The starting design is an antibody Fv modelled against a transcriptional regulator from Burkholderiales, or possibly one domain of it.

Target sequence: MKVGIATVEKYKARTMAIARGEYVPSADEPKAWFRSLETLAQVLSAKNRALLALIAETNPASLNELVEKAGRAKSNLSRTLRTMESYGLVHFEEGHRREIAPRVTYSGVELEMTFQ

Starting design: VH: DVQLQESGPSLVKPSQTLSLTCSVTGDSFDFESWSWIRKFPGNRLEYMGYVNIAGRAYYNPSLKSRISITRDTSKNQYYLDLNSVTTEDTATYYCANNELDYWGQGTLVTVSA VL: DIVLTQSPATLSVTPGNSVSLSCRASQSDSDESHWYQQKSHESPRLLIKYADELHSGIPSRFRGRGRGTRFRLSINSVETEDFGMYFCQQTLLTNFTFGGGTKLEIK

The predicted pose of the binder on its target:
């Protein structure tokens, strides 16, 4: 998944231009945008990357199963997974008995940024 | 700050599809997932579902067979379609961000013959 | 499916007094509980997120607490603008469940 960094003002201007039909995003543009490298580093911390690897390796059938394997509080995992889902890093599937199972959407992340 | 505005018909006949639009303007940074919620007569709230940045939608299981939430990124608009409505679908419909801290003003939809 | 039971259904109070509203979950699938206020002819307003985090712009007379299956919203020294409906909510990933509401009304 390609990600980018943008200020709030630049992102707002981009969104407005898209809504007005003045700009059509290419398929090669970042799918998710972060306000800073610091924010990106918080979302993709070592702890969170270990969680993504665990999900990819074990394909848990439910949040409860992931809680058992990760050894973390359920509310902490739920909050973290929802944040990752908002950035497109995870998605949720319906499992057995209508339980929700987290899945990793991409195998990795590519940062696109310029110094200008 | 972000602003949300619901639009669509106020009256729908039973068995038809209820279709609503949510238009989003202003500062929507970090708010790329958009929800639909409804309030029934008698003040009961029901979360209906949301659509995320990639266009993937998640629905309340009680509605899953007849609900569709979609987005048009070229218009910054989000849509609710509810099929096969009955009088029990009469409610005020709200769109909101996924954290539910920004809400539209709501639109009353009456399902009546 | 989680069922949220709010009690009481209606709470009558004289302005200046304090109240506590209860929300109980049928099971402890998530500790993520949130509280909303809805006044007549207005959209819902987020008050408390994650059981005890006061939302930006909400007066400090509102206070949340609890975990597991039991959650409370306290309002210290109720003001006339506080009358209306109060809803608890639990979230678990994509599942968002509202309680039936408590009506706070003038005594």
């Amino acid at each position: 998944m390609k990600v980018g960094i943008a200020t709030v003002e630049k992102y707002k201007a981009r969104t407005m231009a898209i809504a007005r039909g003045e700009y059509v995003p290419s398929a090669d543009e970042p799918k998710a945008w972060f306000r800073s490298l610091e924010t990106l580093a918080q979302v993709l911390s070592a702890k969170n990357r270990a969680l993504l690897a665990l999900i990819a390796e074990t394909n848990p059938a439910s949040l409860n199963e992931l809680v058992e394997k990760a050894g973390r509080a359920k509310s902490n995992l739920s909050r973290t997974l929802r944040t990752m889902e908002s950035y497109g890093l995870v998605h949720f599937e319906e499992g057995h008995r209508r339980e929700i199972a987290p899945r990793v959407t991409y195998s990795g992340v590519e940062l696109e940024m310029t110094f200008q | 700050d972000v602003q949300l505005q619901e639009s669509g018909p106020s009256l729908v006949k039973p068995s038809q599809t209820l279709s609503l639009t949510c238009s989003v303007t202003g500062d929507s940074f970090d708010f790329e997932s958009w929800s639909w919620i409804r309030k029934f007569p008698g003040n009961r709230l029901e979360y209906m579902g949301y659509v995320n940045i990639a266009g993937r939608a998640y629905y309340n299981p009680s509605l899953k067979s007849r609900i569709s939430i979609t987005r048009d990124t070229s218009k910054n608009q989000y849509y609710l379609d509810l099929n096969s409505v009955t009088t029990e679908d009469t409610a005020t419909y709200y769109c909101a961000n996924n954290e539910l801290d920004y809400w539209g003003q709501g639109t009353l939809v009456t399902v009546s013959a | 499916d989680i069922v949220l039971t709010q009690s009481p259904a209606t709470l009558s109070v004289t302005p200046g007094n304090s109240v506590s509203l209860s929300c109980r979950a049928s099971q402890s699938d998530s500790d993520e509980s949130h509280w909303y206020q809805q006044k007549s002819h207005e959209s819902p307003r987020l008050l408390i997120k994650y059981a005890d985090e006061l939302h930006s712009g909400i007066p400090s007379r509102f206070r949340g607490r609890g975990r597991g299956t039991r959650f409370r919203l306290s309002i210290n020294s109720v003001e006339t603008e506080d009358f209306g409906m109060y809803f608890c909510q639990q979230t678990l990933l994509t599942n968002f469940t509202f309680g039936g509401g408590t009506k706070l009304e003038i005594k």

All structures here are predicted, and every verdict on binding is computed from those models, never measured. Heavy-chain residues carry the prefix H:, light-chain residues L:, and target residues none. Numbering runs sequentially along each chain, without an antibody numbering scheme.

In CDR-H1, H:F29 lies against V8, Y11, W33, F34 and R35. CDR-H2 hydrogen-bonds to E85 through H:Y50 and H:N52. Acidic light-chain residues pair with K74, R79 and R82, while L:L93 of CDR-L3 sits among L63, S78, L81, F92 and I100. Each mutant is compared with the baseline, the best design so far.

Problem. What is the predicted effect on binding of S to T at position H:28?

Solution. Neutral. Serine and threonine alike only graze the helical T15 from CDR-H1, so the extra methyl group apparently has little to do. The baseline stays.

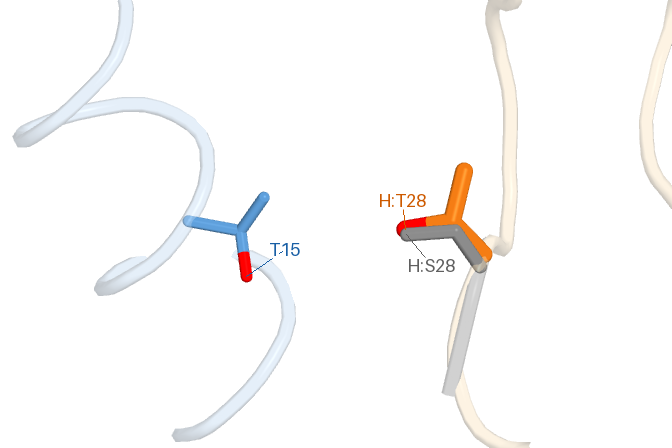
S to T at H:28 beside T15, with the old side chain gray, the new one orange and target residues blue. Throughout, dashed lines are the polar contacts of just the one model drawn; the text counts only contacts that most of the models share.

Problem. After T to L at position L:91 and L to E at position L:93, is the binder expected to bind more or less avidly?

Solution. Far less avidly, it seems. In the baseline, L:T91 just brushes R82, while L:L93 nestles against L63, L81, F92 and I100. The mutant cannot be placed reliably, so its contacts are unknown. A charge in that hydrophobic pocket is a plausible culprit, but this pair cannot separate the mutations. Neither is kept.

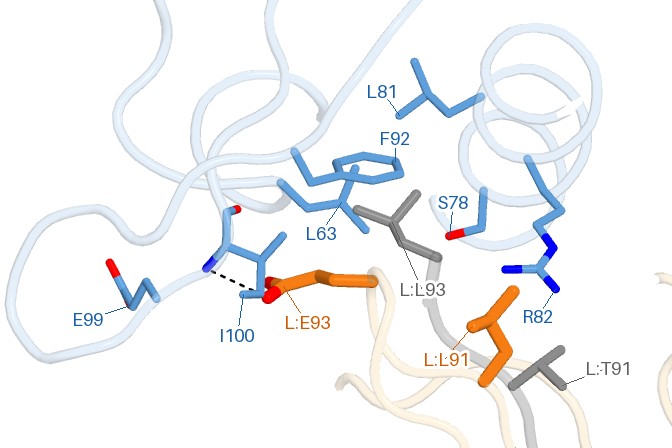
T to L at L:91 and L to E at L:93, with L63, L81, R82, F92 and I100.

Problem. Would I to Y at position H:53, with L to G at position L:92, tighten or loosen the modelled grip?

Solution. Loosen it. H:I53 has only glancing contact with K31, A32, S86 and G88, and L:L92 rests against L63 and K74. No trustworthy pose emerges for the mutant. Tyrosine may be too bulky, or glycine may remove packing and make CDR-L3 more flexible. Both are dropped.

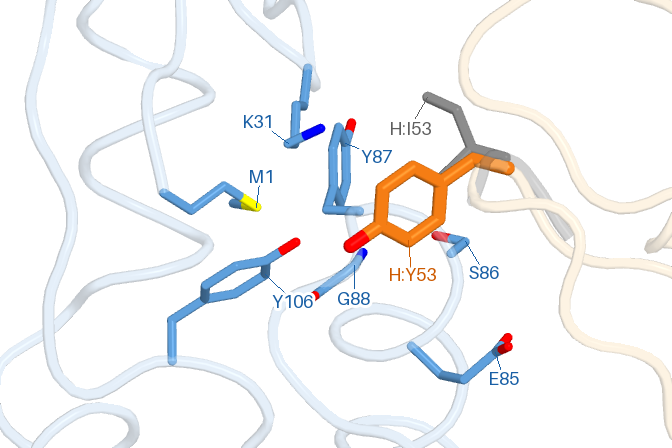
I to Y at H:53, laid onto the baseline pose, near K31, S86, Y87 and G88.

Problem. True or false: Y to W at position H:58, with Y to L at position L:50, is predicted to cost binding.

Solution. True, and much is lost. H:Y58 lies against E85 and F92 and hydrogen-bonds to the F92 backbone, while L:Y50 leans on R79. The mutant's pose is too uncertain to read. Tryptophan lacks the tyrosine hydroxyl, and leucine offers arginine no aromatic face, so either could contribute. The baseline keeps both tyrosines.

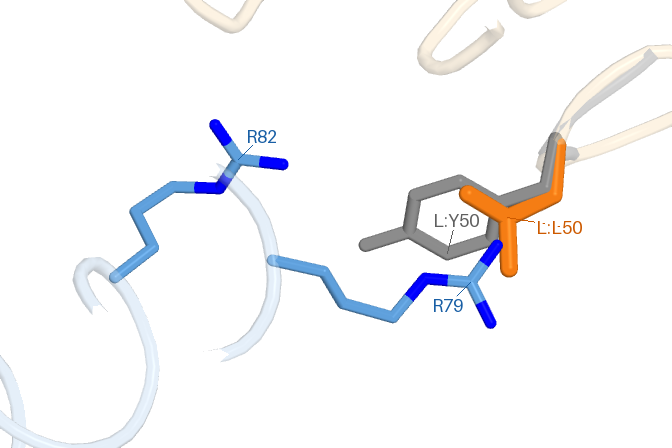
Y to L at L:50, laid onto the baseline pose, with R79 and R82.

Problem. Make a call on S to Y at position H:33 with Y to K at position H:50: keep, cut or indifferent?

Solution. Cut; predicted binding worsens. H:Y33 lies against E85 and hydrogen-bonds to it, where serine hardly reached. But H:K50 makes no lasting contact, despite its complementary charge, so the bond and packing of H:Y50 disappear. H:N52 also loses its bond to E85. The new tyrosine seemingly cannot replace the original network.

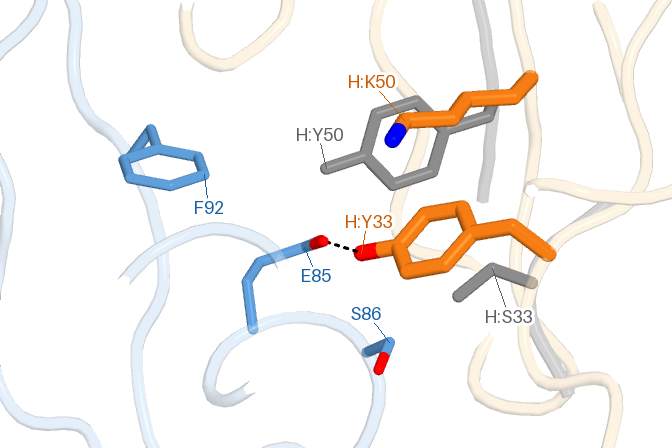
S to Y at H:33 and Y to K at H:50, with E85, S86 and F92.

Problem. With I to Q at position H:53 and A to V at position H:54, does the modelled binder hold on as well as before?

Solution. Yes, and far better. Where isoleucine only skimmed the surface, H:Q53 meets A32, hydrogen-bonds to the W33 backbone and makes a backbone-to-backbone bond with S86. H:V54 reaches K31 and G88, where alanine had no firm contact. The pose shifts: H:F31 settles against W33 and R35, while H:F29 leaves W33 and F34. Exposed backbone plausibly suits a polar partner, though the mutations share the credit. This becomes the baseline.

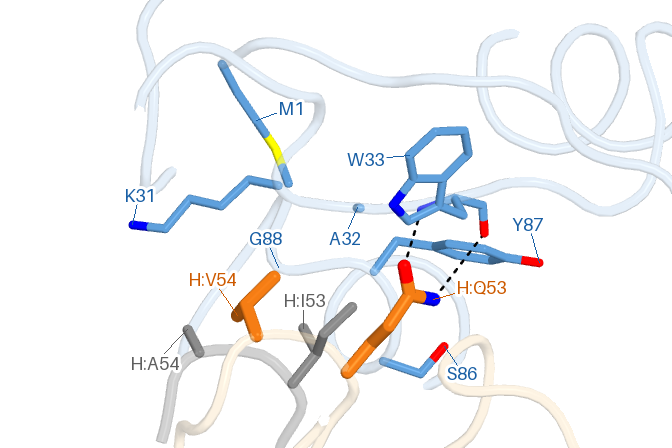
I to Q at H:53 and A to V at H:54, with K31, A32, W33, S86 and G88.

Problem. How does L to E at position L:93, on its own, affect predicted binding?

Solution. Negative, strongly so. Leucine fills the pocket of L63, L81, F92 and I100, and its backbone bonds to S78. Glutamate holds none of these contacts, probably because burying a carboxylate is costly. New backbone bonds from L:T91 to R82 and L:L92 to S78 do not compensate. This mutation could also account for the earlier loss alongside L:L91. Leucine stays.

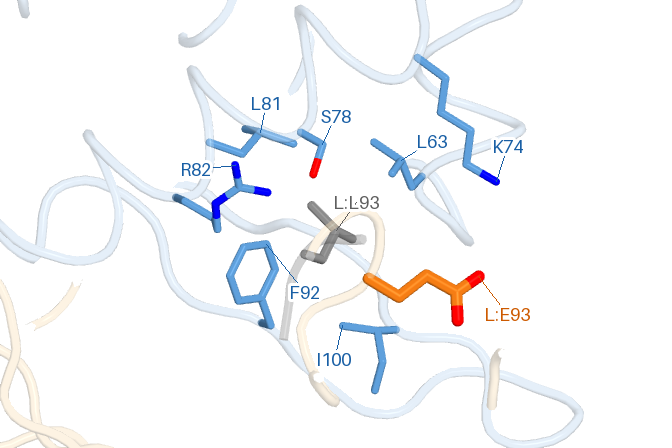
L to E at L:93, with L63, S78, L81, F92 and I100.

Problem. After L to D at position L:93, should the modelled binder bind more or less avidly?

Solution. Less avidly, it seems. Aspartate merely brushes R82 and I100, giving up leucine's packing and the S78 bond, and L:L92 slips off L63. Again, an acid appears ill suited to the pocket, although the contacts do not explain why the loss is smaller than with glutamate. The baseline stands.

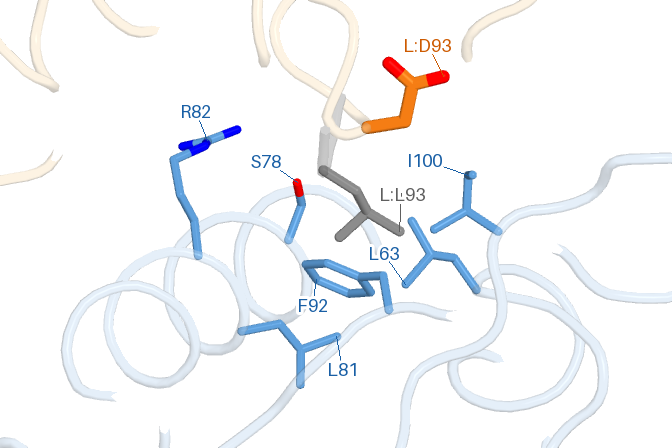
L to D at L:93, with L63, L81, R82, F92 and I100.

Problem. Would D to Q at position L:29 be expected to tighten or loosen the grip?

Solution. Neither, likely. This CDR-L1 aspartate forms a salt bridge with K74, whereas glutamine finds no stable partner. The bridge seems to be worth little, as is common when water competes for both charges. The mutation is not adopted.

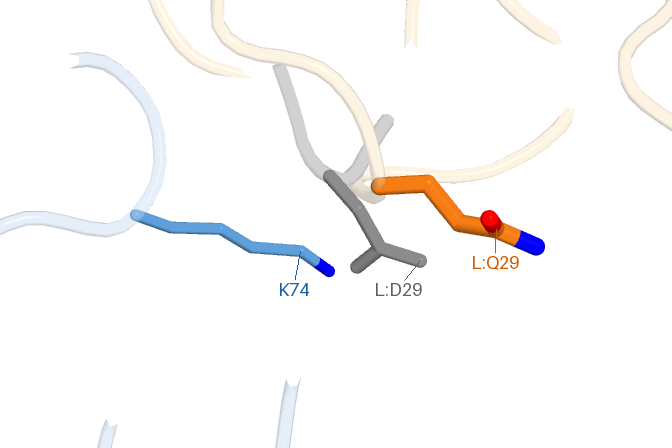
D to Q at L:29, with K74.

Problem. True or false: F to G at position H:31 would cost the binder some predicted binding.

Solution. False; binding is retained in the model. H:F31 touches Y11, W33, F34 and R35, while glycine only skims W33 and S86. However, H:F29 returns to W33 and F34, suggesting that a neighboring ring can cover this patch. The baseline keeps H:F31.

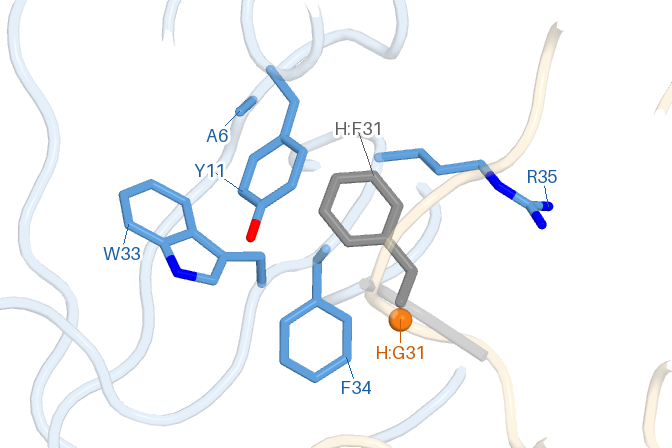
F to G at H:31, with Y11, W33, F34 and R35.

Problem. What is the call on D to I at position H:30: keep, cut or indifferent?

Solution. Keep; predicted binding improves. Aspartate touches Y11 and hydrogen-bonds to it. Isoleucine gives up that bond but lies against both Y11 and W33, and a hydrocarbon side chain plausibly suits these rings better. Nearby, H:F31 gains A6, H:Q53 gains packing with W33 and H:V54 gains A32, while H:F29 leaves Y11 and the bridge from L:D29 to K74 lapses. This is the new baseline.

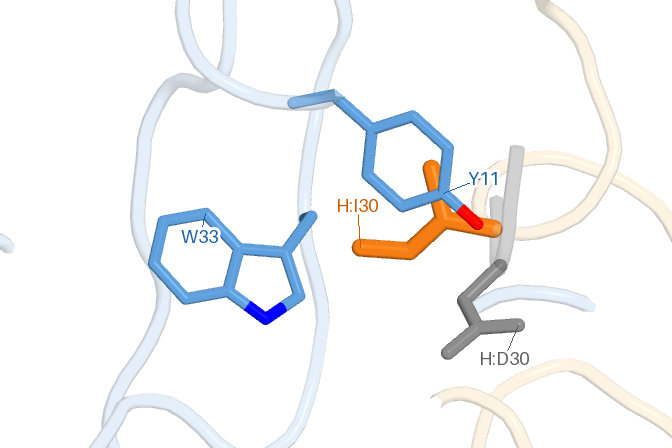
D to I at H:30, with Y11 and W33.

Problem. Is the mutant with E to L at position L:32 predicted to hold the target as well as before?

Solution. Yes, just as well. Glutamate touches S75 and forms a salt bridge with R82, and leucine does neither. H:E99 picks up a bridge to R82, which may offset the loss. The baseline is unchanged.

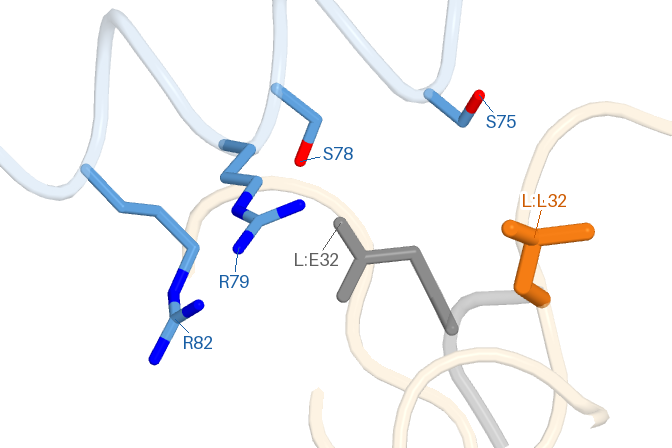
E to L at L:32, with S75, S78, R79 and R82.

Problem. What is the computed effect on binding of N to T at position H:52 with V to L at position H:54?

Solution. Negative, by a wide margin. H:N52 hydrogen-bonds to both the side chain and the backbone of E85 and lies against S86, whereas threonine scarcely reaches E85. H:L54 keeps K31 and A32 but loses valine's contact with G88, and H:I30 comes away from W33. The missing hydrogen bonds are a likely cause, though leucine may share the blame. Neither is carried forward.

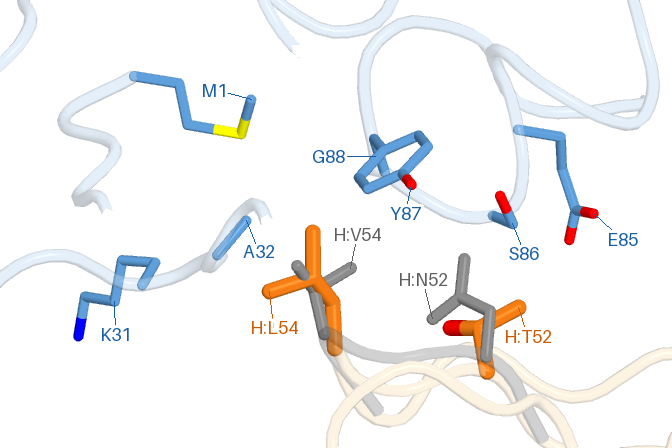
N to T at H:52 and V to L at H:54, with K31, A32, E85, S86 and G88.

Problem. After N to Y at position H:52, is the binder predicted to bind more or less avidly?

Solution. Much less avidly, it seems. Tyrosine still touches E85 and S86 but makes none of asparagine's hydrogen bonds. CDR-H1 also rearranges, gaining contacts with V8 and K12 while H:I30 leaves W33 and H:F31 leaves A6 and F34. As with threonine, the inference is that this site needs the compact amide's bonding geometry. Asparagine stays.

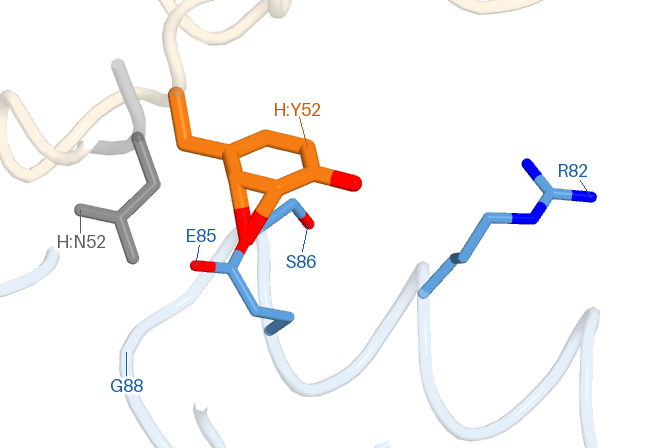
N to Y at H:52, with R82, E85, S86 and G88.

Problem. Would F to M at position H:31, with L to V at position L:93, tighten or loosen the predicted grip?

Solution. Loosen it. Methionine keeps A6, W33 and R35 but trades F34 for Y11. Valine retains most of leucine's contacts but falls short of L81. Bonds from H:Y58 to E85 and H:N76 to Y11 also vanish. Since an earlier baseline tolerated glycine at H:31, an underfilled pocket at L:93 is the likelier cause, though neither mutation is tested alone. Both are set aside.

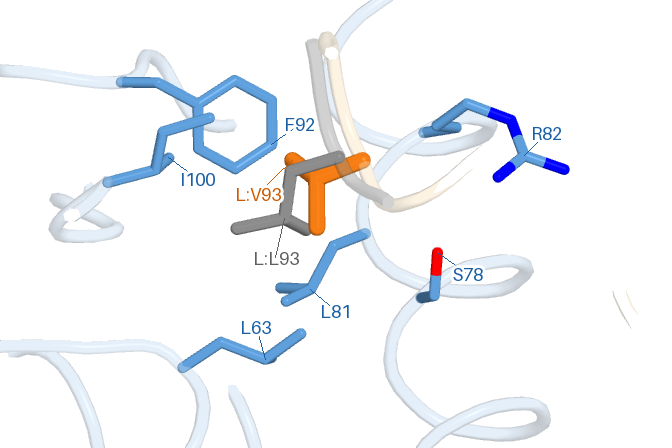
L to V at L:93, with L63, S78, L81, F92 and I100.

Problem. True or false: D to K at position H:27 is expected to cost the binder some binding.

Solution. False; modelled binding is retained. Both side chains rest against V8, and neither forms a salt bridge, so charge appears to matter little at this spot in CDR-H1. The baseline keeps aspartate.

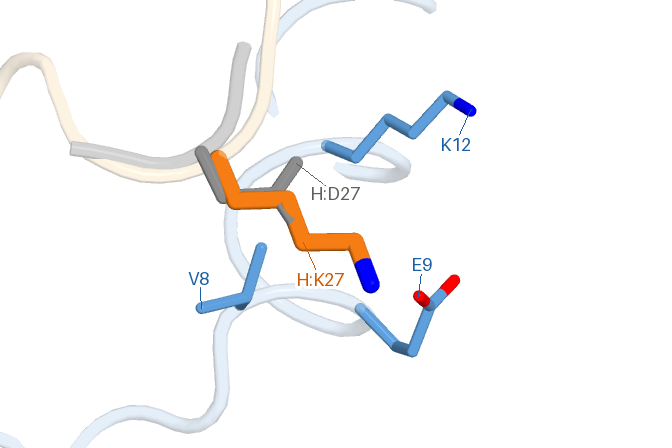
D to K at H:27, with V8, E9 and K12.

Problem. Keep, cut or indifferent: what is the call on T to V at position L:91?

Solution. Indifferent; predicted binding is flat. Valine has nearly the shape of threonine and leans on R82 as threonine does, which suggests the hydroxyl is dispensable. The baseline stays.

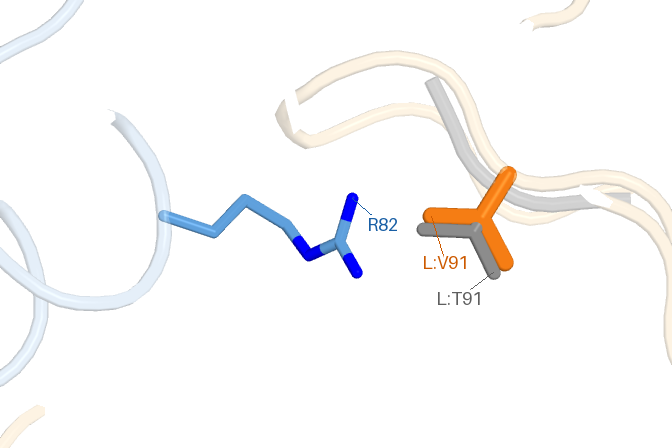
T to V at L:91, with R82.

Problem. With D to S at position L:31, does the modelled binder still hold on as well as before?

Solution. Yes, just as well. Aspartate only grazes S75, while serine sits more closely against it and L:E32 gains contact with R79. These small adjustments bring no clear benefit, and the mutation is not kept.

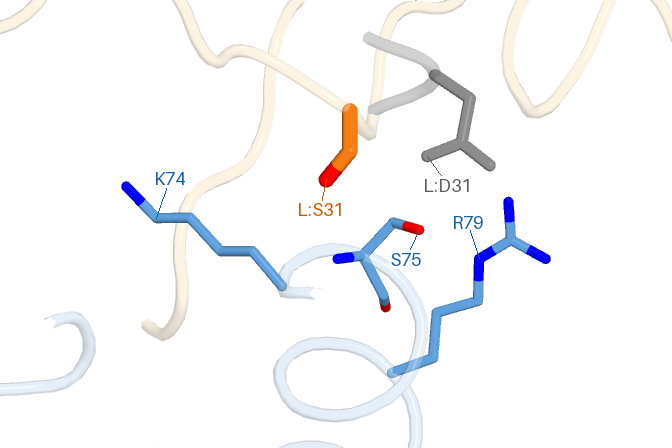
D to S at L:31, with K74, S75 and R79.

The best design overall carries I to Q at H:53, A to V at H:54 and D to I at H:30. Its interface is modelled with confidence, and it is predicted to bind far better than the start.

Final design: VH: DVQLQESGPSLVKPSQTLSLTCSVTGDSFIFESWSWIRKFPGNRLEYMGYVNQVGRAYYNPSLKSRISITRDTSKNQYYLDLNSVTTEDTATYYCANNELDYWGQGTLVTVSA VL: DIVLTQSPATLSVTPGNSVSLSCRASQSDSDESHWYQQKSHESPRLLIKYADELHSGIPSRFRGRGRGTRFRLSINSVETEDFGMYFCQQTLLTNFTFGGGTKLEIK

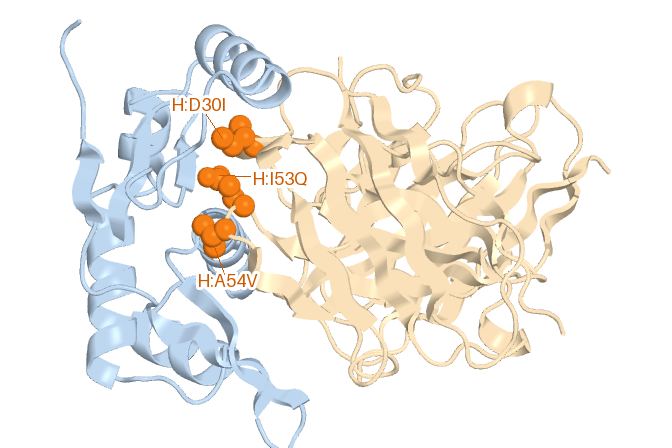
The whole final complex, with the target pale blue, the binder pale orange and side chains that differ from the start as orange spheres.

The predictions favor leucine at L:93 to fill the pocket of L63, L81, F92 and I100, and asparagine at H:52 to hydrogen-bond with E85, supported by tyrosines at H:50 and H:58. They favor glutamine at H:53 together with valine at H:54, giving backbone hydrogen bonds and compact packing around K31 to W33 and S86 to G88. Y11 and W33 appear to prefer a hydrophobic partner at H:30, with a CDR-H1 phenylalanine covering W33 and F34. Individual charges at H:27, L:29, L:31 and L:32 seem negotiable. The models argue against an acid in the L:93 pocket, against breaking the hydrogen bonds to E85 and, more tentatively, against a shorter side chain at L:93.